# Fitting a minibinder to Spore-associated protein A

The site on Spore-associated protein A, from Streptomycetaceae, poses a mixed chemical problem. Its strands expose nonpolar side chains and glycines among polar and acidic groups, and covering any polar group means displacing water that suits it well. The binder here is a helical miniprotein of 65 residues.

Target sequence: MTAGLLFVSASAAGAVGYGLCGSGHQLVDSAPIGSLGTAYLTWNAKAGTNCVVVVRKEPGAAVSMNAMIGRDDGVQDVDSGYYTSYAGPVFVNGRGSCIDWGGVIQNQEVNRWNSHCG

Starting binder: QSEAEKAAKKAIEEIKKLMEKKGIKGEAEIKLKLSEEKLKKGSASEQELEQLMAFLRFLKRILSK

Predicted structure:
């Protein structure tokens, strides 16, 4: 078998990506982490929460990863570990706040500051 | 012992001062304490130290606002 067609339903694809933030969370930004993956920032208007998931471009053997989200007042959430596919989800209540967020895959890092205020 | 370990220890002390000055408590304190304990054990790999420094830089920036 040279290649298999891997059918993934819309729900399963969402569960692997930023859909891990939950059905009420909509994508509001993304930032590349070098060539290794992407940090996604989402927002749930009903809950007033922001969420970050960091997703590898190429899943594989576990590597060191972080997903990070924070507010100006020092409230923050971080998921750090050795992961095959993603880090996060991580959450803060972002209503009325500017959001700092980012992620790390191996030795590649991205950060965004004072973003998505509201 | 390593330059990375020295930088991490310095960053942790700076962050502790910022948290005390701003009265920050809760999860940030817990995560910082866990980071400090891992560093004291001396078991962190170079990759783990880089991850710790990324977190400490992120946290320091948030608290410096």
């Amino acid at each position: 078998m040279t290649a298999g067609l891997l059918f993934v339903s819309a729900s399963a694809a969402g569960a692997v990506g930023y859909g891990l933030c939950g059905s009420g969370h909509q994508l509001v930004d993304s930032a590349p982490i070098g060539s290794l993956g992407t940090a996604y920032l989402t927002w749930n208007a009903k809950a007033g929460t922001n969420c970050v998931v960091v997703v590898r471009k190429e899943p594989g053997a576990a590597v060191s990863m972080n997903a990070m989200i924070g507010r100006d007042d020092g409230v923050q959430d971080v998921d750090s570990g050795y992961y095959t596919s993603y880090a996060g989800p991580v959450f803060v209540n972002g209503r009325g706040s500017c959001i700092d967020w980012g992620g790390v895959i191996q030795n590649q890092e991205v950060n965004r500051w004072n973003s998505h205020c509201g | 012992q390593s330059e990375a370990e020295k930088a991490a220890k310095k960053a942790i002390e700076e962050i502790k001062k910022l948290m005390e000055k701003k009265g920050i408590k809760g999860e940030a304190e817990i995560k910082l304490k866990l980071s400090e304990e891992k560093l004291k054990k001396g078991s962190a790999s170079e990759q783990e130290l880089e991850q710790l420094m990324a977190f400490l830089r992120f946290l320091k920036r948030i608290l410096s606002k």

Every structure below is predicted, and every outcome is inferred from those predictions rather than measured.

At the start, the binder's third helix lies across the strands, from Q51 near the target's S64, through F58 against the target's M68 and W113, to the terminal K65 beside the target's D72 and D100. Each round makes substitutions in the running best and is compared with it.

## 1. A28L and Q51L

What happens when leucine replaces both A28 in helix 2 and Q51 in helix 3?

Prediction: The pair ranks higher and becomes the running best. Position 51 gives up hydrogen bonds to the target's S64 and N66, and its leucine rests against S64, M65, N66 and V104. Position 28 still only grazes the target's G74 and Q76. Elsewhere, binder F55 reaches target M68, and binder E27 no longer sits near the like-charged target D77. Better nonpolar packing may explain the gain, but neither substitution is tested alone.

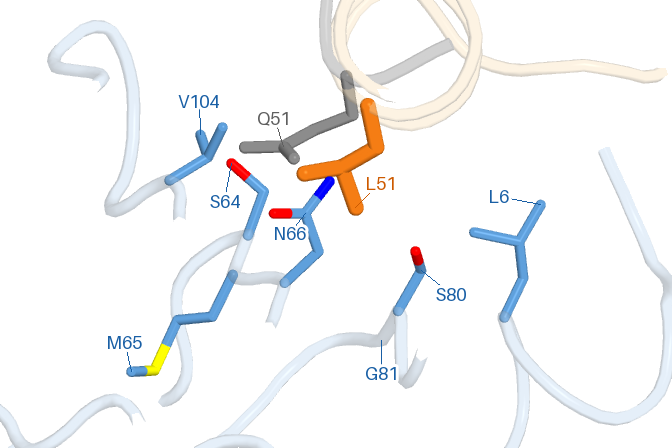
Q51L beside target S64, M65, N66 and V104, with the old side chain gray, the new one orange and target residues blue. In every panel, a dashed line is a polar contact in that particular model; some don't hold up in repeat predictions, and the text doesn't count them.

## 2. A54K

How does a long, positive lysine fare in place of A54 in helix 3?

Prediction: The design is far less likely to bind, by the model. Alanine lightly touches the target's N66, M68, V104 and E109, while the lysine variant has no reliable placement. Despite the nearby acid, there is probably too little room for a long side chain.

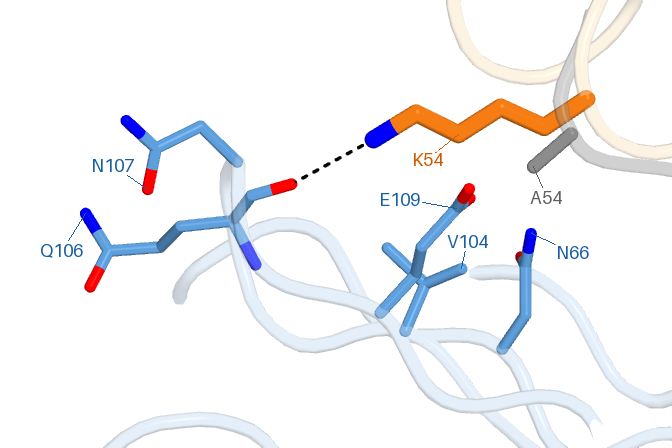
A54K with target N66, V104 and E109.

## 3. F58V

What follows when valine replaces F58, midway along helix 3?

Prediction: The variant comes out far behind. The phenylalanine ring spreads over the target's M68, I69, G70, D100, W101 and W113, and without it the model cannot settle on a complex. Valine is presumably too short to cover that surface, and it also suits helices less well.

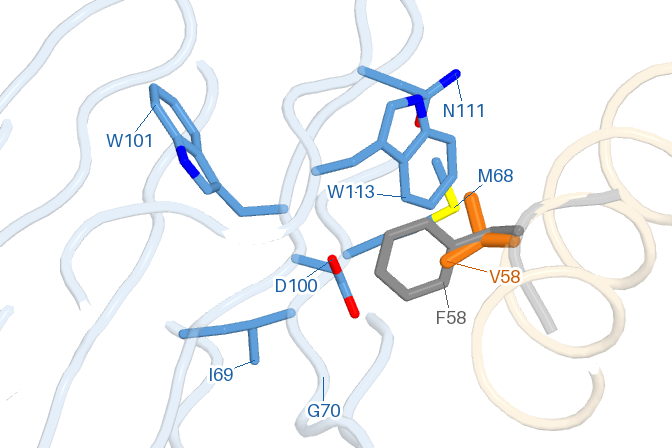
F58V laid onto the earlier design's pose, with target M68, W101 and W113.

## 4. I24N and L59Q

How does the binder respond to polar amides at loop residue I24 and helix 3 residue L59?

Prediction: It ranks far lower. Beforehand, I24 brushes the target's D73 and G74, and L59 leans on the target's Q76. Afterward, the binding arrangement is uncertain. Lost nonpolar packing could be responsible, though this round cannot say at which position.

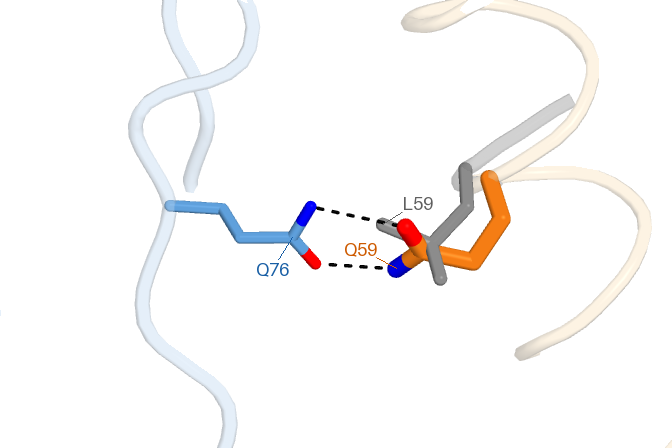
L59Q with target Q76.

## 5. I24E

What does a negative charge at loop position 24 do on its own?

Prediction: The design is predicted to bind much more weakly. Isoleucine makes only glancing contact with the target's D73 and G74, and glutamate yields no dependable complex. Repulsion from D73 is one possible cause, and the loss of a nonpolar side chain is another.

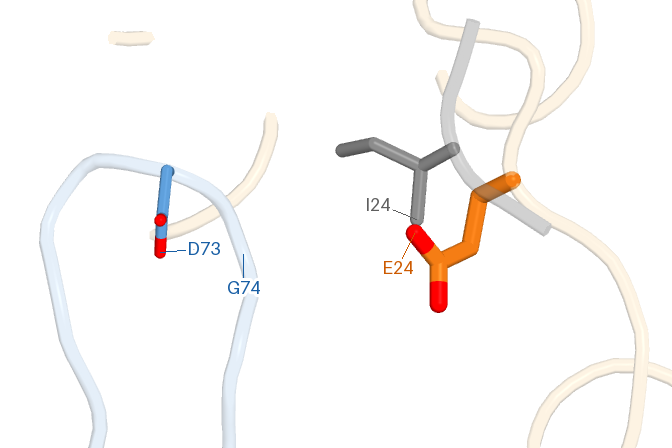
I24E with target D73 and G74.

## 6. I24N and F55W

What if asparagine at position 24 accompanies tryptophan at position 55 in helix 3?

Prediction: The ranking is about level, and neither substitution is kept. N24 adds a hydrogen bond to the backbone of target D73. W55 keeps phenylalanine's contacts with the target's M68, Q76 and V78 and also hydrogen-bonds to Q76. These bonds may only repay the cost of shedding water. Since I24N is tolerated here, L59Q looks the likelier cause in round 4, unless tryptophan is offsetting a loss.

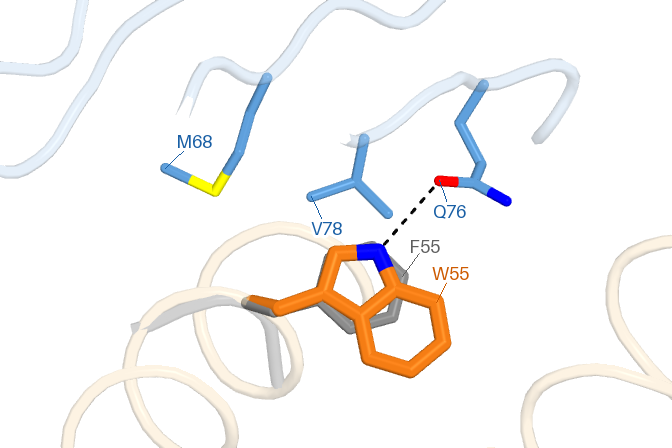
F55W with target M68, Q76 and V78.

## 7. I62M

How does methionine compare with isoleucine at position 62, late in helix 3?

Prediction: It comes out far ahead, and I62M joins the running best. Isoleucine touches the target's G70, D72 and D100, whereas methionine keeps G70 and D100 and trades D72 for R71 and Q76. Binder I24 also settles against target D73 and G74, and binder K22 hydrogen-bonds to the backbone of target D72. A flexible, unbranched side chain seems to follow this surface better, perhaps helping its neighbors seat as well.

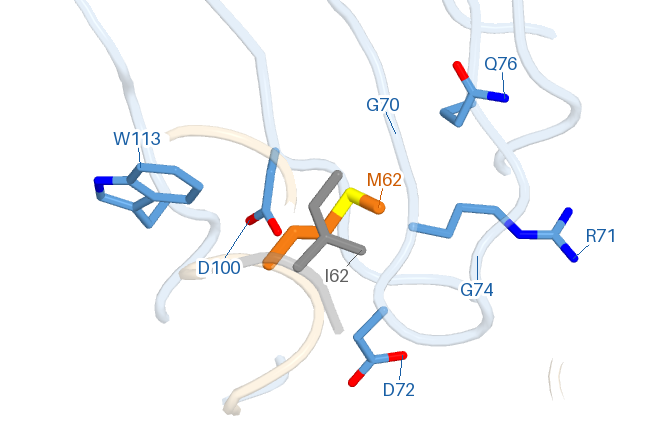
I62M with target G70, R71, Q76 and D100.

## 8. L51Q and M62I

What is the effect of returning positions 51 and 62 to their starting residues?

Prediction: Modelled binding is far weaker. Q51 hydrogen-bonds to the target's S64, M65, N66 and G81 but lacks leucine's contact with V104. I62 misses the target's R71 and Q76, and binder I24 loses its packing. Undoing round 7 could explain the whole drop, so the share of L51Q is unclear, but its hydrogen bonds do not rescue the design.

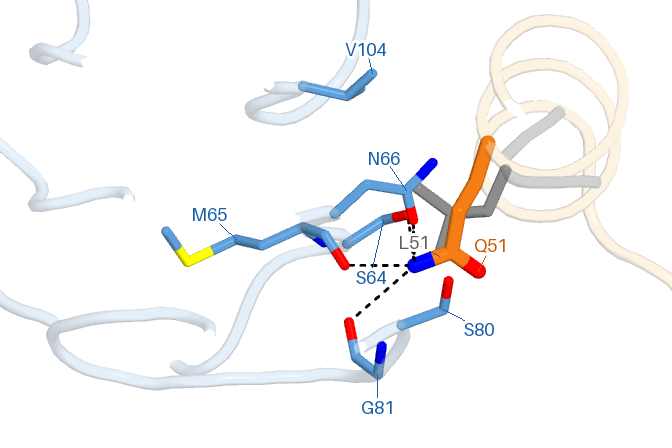
L51Q with target S64, M65, N66, G81 and V104.

## 9. A54Q and M62R

How does helix 3 fare with glutamine at position 54 and arginine at position 62?

Prediction: This combination ranks far below the running best. It replaces a small residue near the target's N66 and V104, along with the methionine lying over the target's G70, and no trustworthy complex emerges. Crowding at 54 would agree with round 2, but burying a charge at 62 could matter just as much.

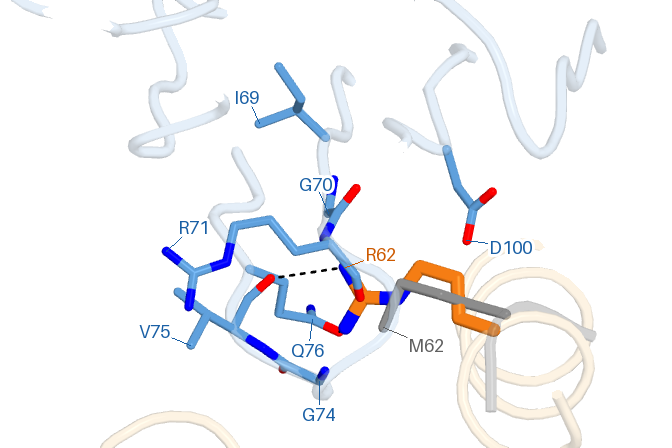
M62R with target G70, R71, Q76 and D100.

## 10. I24R and L63T

What comes of arginine at loop position 24 together with threonine near the end of helix 3?

Prediction: By the model, binding becomes far less likely. In the running best, I24 lies against the target's D73 and G74, while L63 skims the target's D72 and G74. The variant cannot be placed with confidence. Arginine might be expected to pair with D73, but any attraction seems outweighed, perhaps by lost packing or by threonine's poorer fit in a helix.

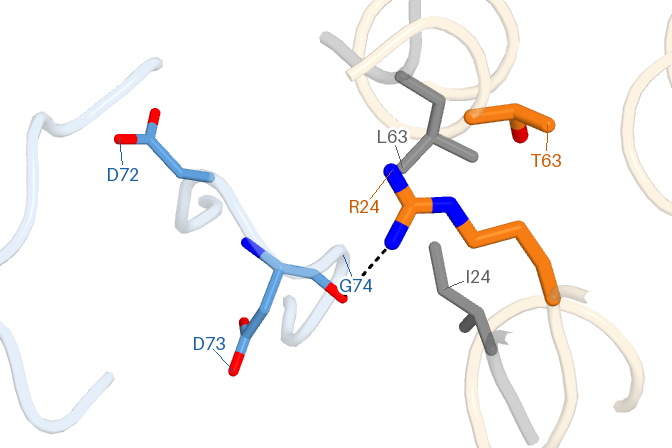
I24R and L63T with target D72, D73 and G74.

## 11. R57E

What does reversing the charge at position 57 in helix 3 do?

Prediction: The design falls far behind. R57 forms a salt bridge with the target's E109, and with glutamate the model finds no convincing fit. The likely reason is that an attraction becomes a repulsion between acids.

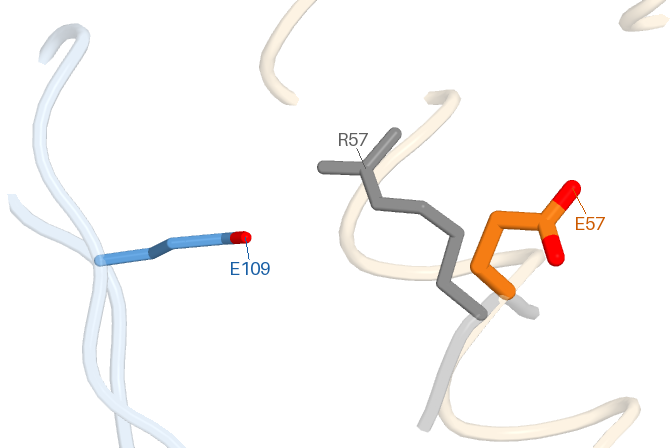
R57E with target E109.

## 12. K65Q

What happens when the binder's terminal lysine becomes a neutral glutamine?

Prediction: Little changes in the ranking, so the running best keeps K65. Its salt bridge with the target's D100 becomes a hydrogen bond to the same residue. A polar contact appears sufficient here, even without a full charge.

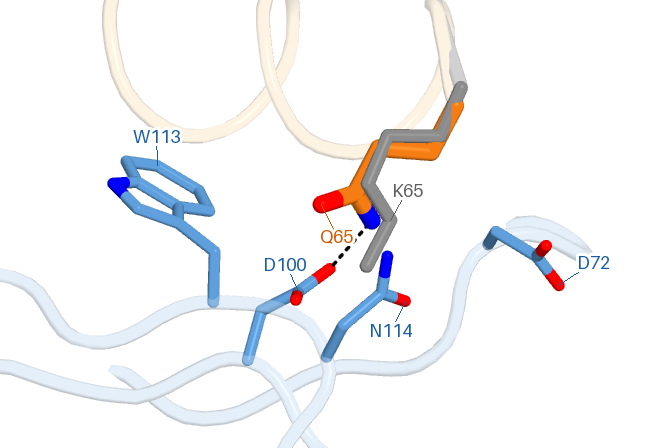
K65Q with target D72, D100 and N114.

## 13. K31H and L59N

How do histidine at position 31 in helix 2 and asparagine at position 59 in helix 3 affect the design?

Prediction: Together they rank far lower. H31 retains lysine's hydrogen bond to the target's Q76 but not its packing, and position 59 only grazes Q76 either way. Binder K22 loses its bond to target D72, and binder F55 loses contact with target M68. The local changes hardly explain so large a drop. Taken with round 4, it suggests that L59 may support the binder's own fold, though neither round isolates it.

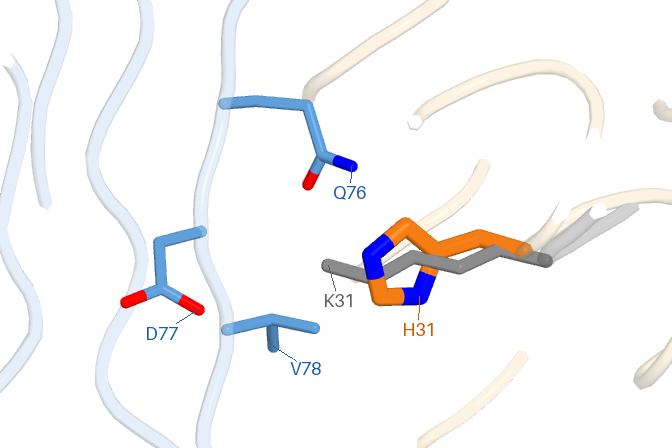
K31H with target Q76, D77 and V78.

## 14. F58N

How does a small polar amide compare with the ring at position 58?

Prediction: Asparagine is predicted to make binding far weaker. Phenylalanine covers the target's M68, I69, D100, W101 and W113, whereas the variant has no well-defined position. With both valine and asparagine faring badly, the ring's broad nonpolar face is probably what counts.

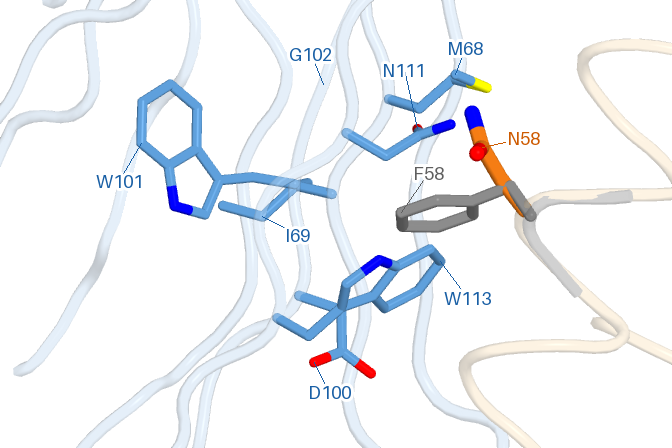
F58N laid onto the earlier design's pose, with target M68, D100, W101 and W113.

## 15. L51F

What results from exchanging L51 for a larger, aromatic side chain?

Prediction: The variant lands far lower in the ranking. Leucine nestles among the target's S64, M65, N66, G81 and V104, but phenylalanine leaves the complex unresolved. Nonpolar character alone seems insufficient, and the rigid ring may be too bulky.

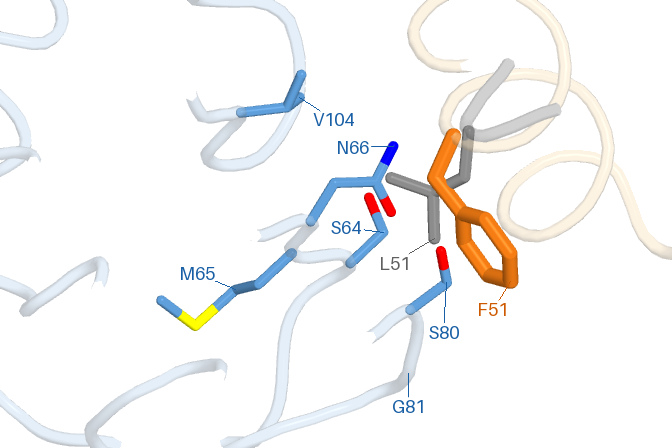
L51F with target S64, N66, G81 and V104.

## 16. F58M and R61D

What if helix 3 carries methionine at position 58 and aspartate at position 61?

Prediction: The model rates this design much less likely to bind. F58 and R61 both rest on the target's W113, and no reliable interface remains once they change. Methionine may cover less than the ring, and aspartate brings a short acid toward an already acidic region. Their effects cannot be separated.

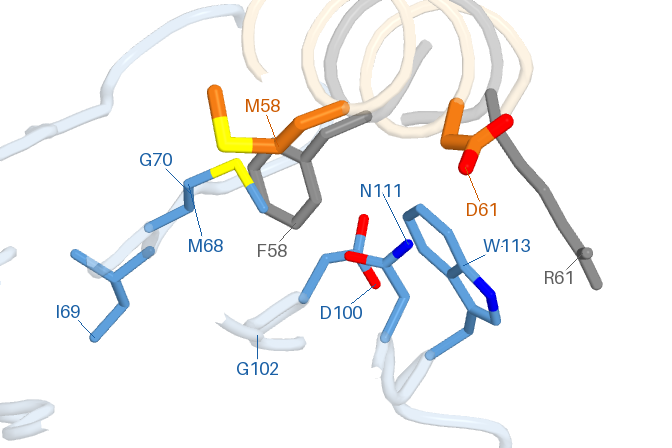
F58M and R61D laid onto the earlier design's pose, with target M68, D100 and W113.

## 17. L51K and L59P

What happens when the leucines at positions 51 and 59 become lysine and proline?

Prediction: The pair comes out far behind. L51 fills the patch by the target's M65 and V104, while L59 just reaches the target's Q76. The variant gives no credible complex to inspect. Lysine may bury a charge, and proline, lacking a backbone hydrogen-bond donor, may kink helix 3.

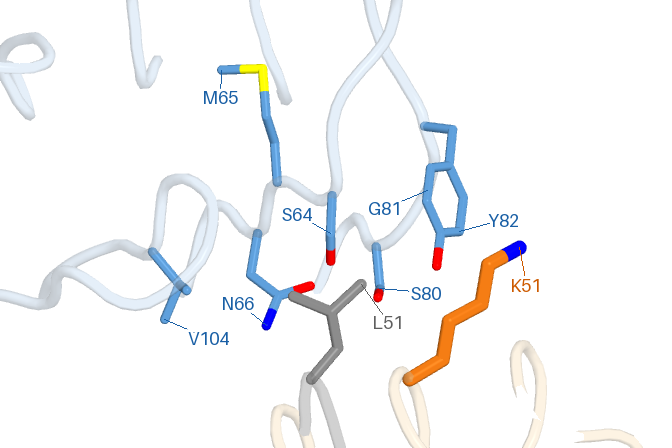
L51K with target S64, M65, N66 and V104.

## 18. L51V and K65G

How does the binder fare with valine at position 51 and glycine at its terminus?

Prediction: Binding is expected to be far weaker. V51 still meets the target's S64 and N66 but loses M65, G81 and V104, while G65 forfeits the salt bridge to target D100. New hydrogen bonds from binder Q47 to target S64 do not make up the difference. Either shortened side chain could contribute.

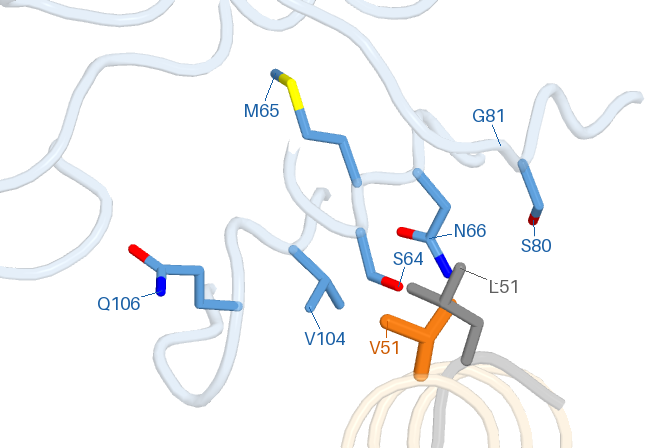
L51V with target S64, M65, N66, G81 and V104.

## What this target wants

The overall best is the design from round 7, carrying A28L, Q51L and I62M. It ranks far above the start, and its interface is predicted with confidence.

Final binder: QSEAEKAAKKAIEEIKKLMEKKGIKGELEIKLKLSEEKLKKGSASEQELELLMAFLRFLKRMLSK

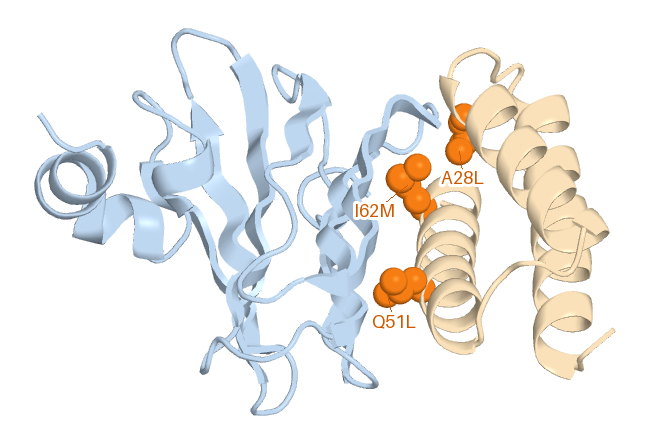
The whole final complex, with the target pale blue, the binder pale orange and the side chains changed by A28L, Q51L and I62M as orange spheres.

The predictions favor a closely fitted nonpolar face on the binder's third helix. That means leucine at 51 against target M65 and V104, an aromatic ring at 55 over target M68 and V78, phenylalanine at 58 by target W101 and W113, and flexible methionine at 62 across target G70, R71 and Q76. Position 54 appears to need a small residue.

Around that face, they favor a positive residue at 57 for target E109, while either lysine or glutamine at 65 serves target D100. Binder K22 and I24 meet the target loop around D72 and D73, and binder L28 and K31 meet target Q76.

They argue against smaller residues at 58, a bulky ring at 51, long side chains at 54 and acids at 24 or 57. Less certainly, they also discourage polar residues or proline at 59. Extra hydrogen bonds bring no evident predicted gain, so side-chain shape is the first thing to match.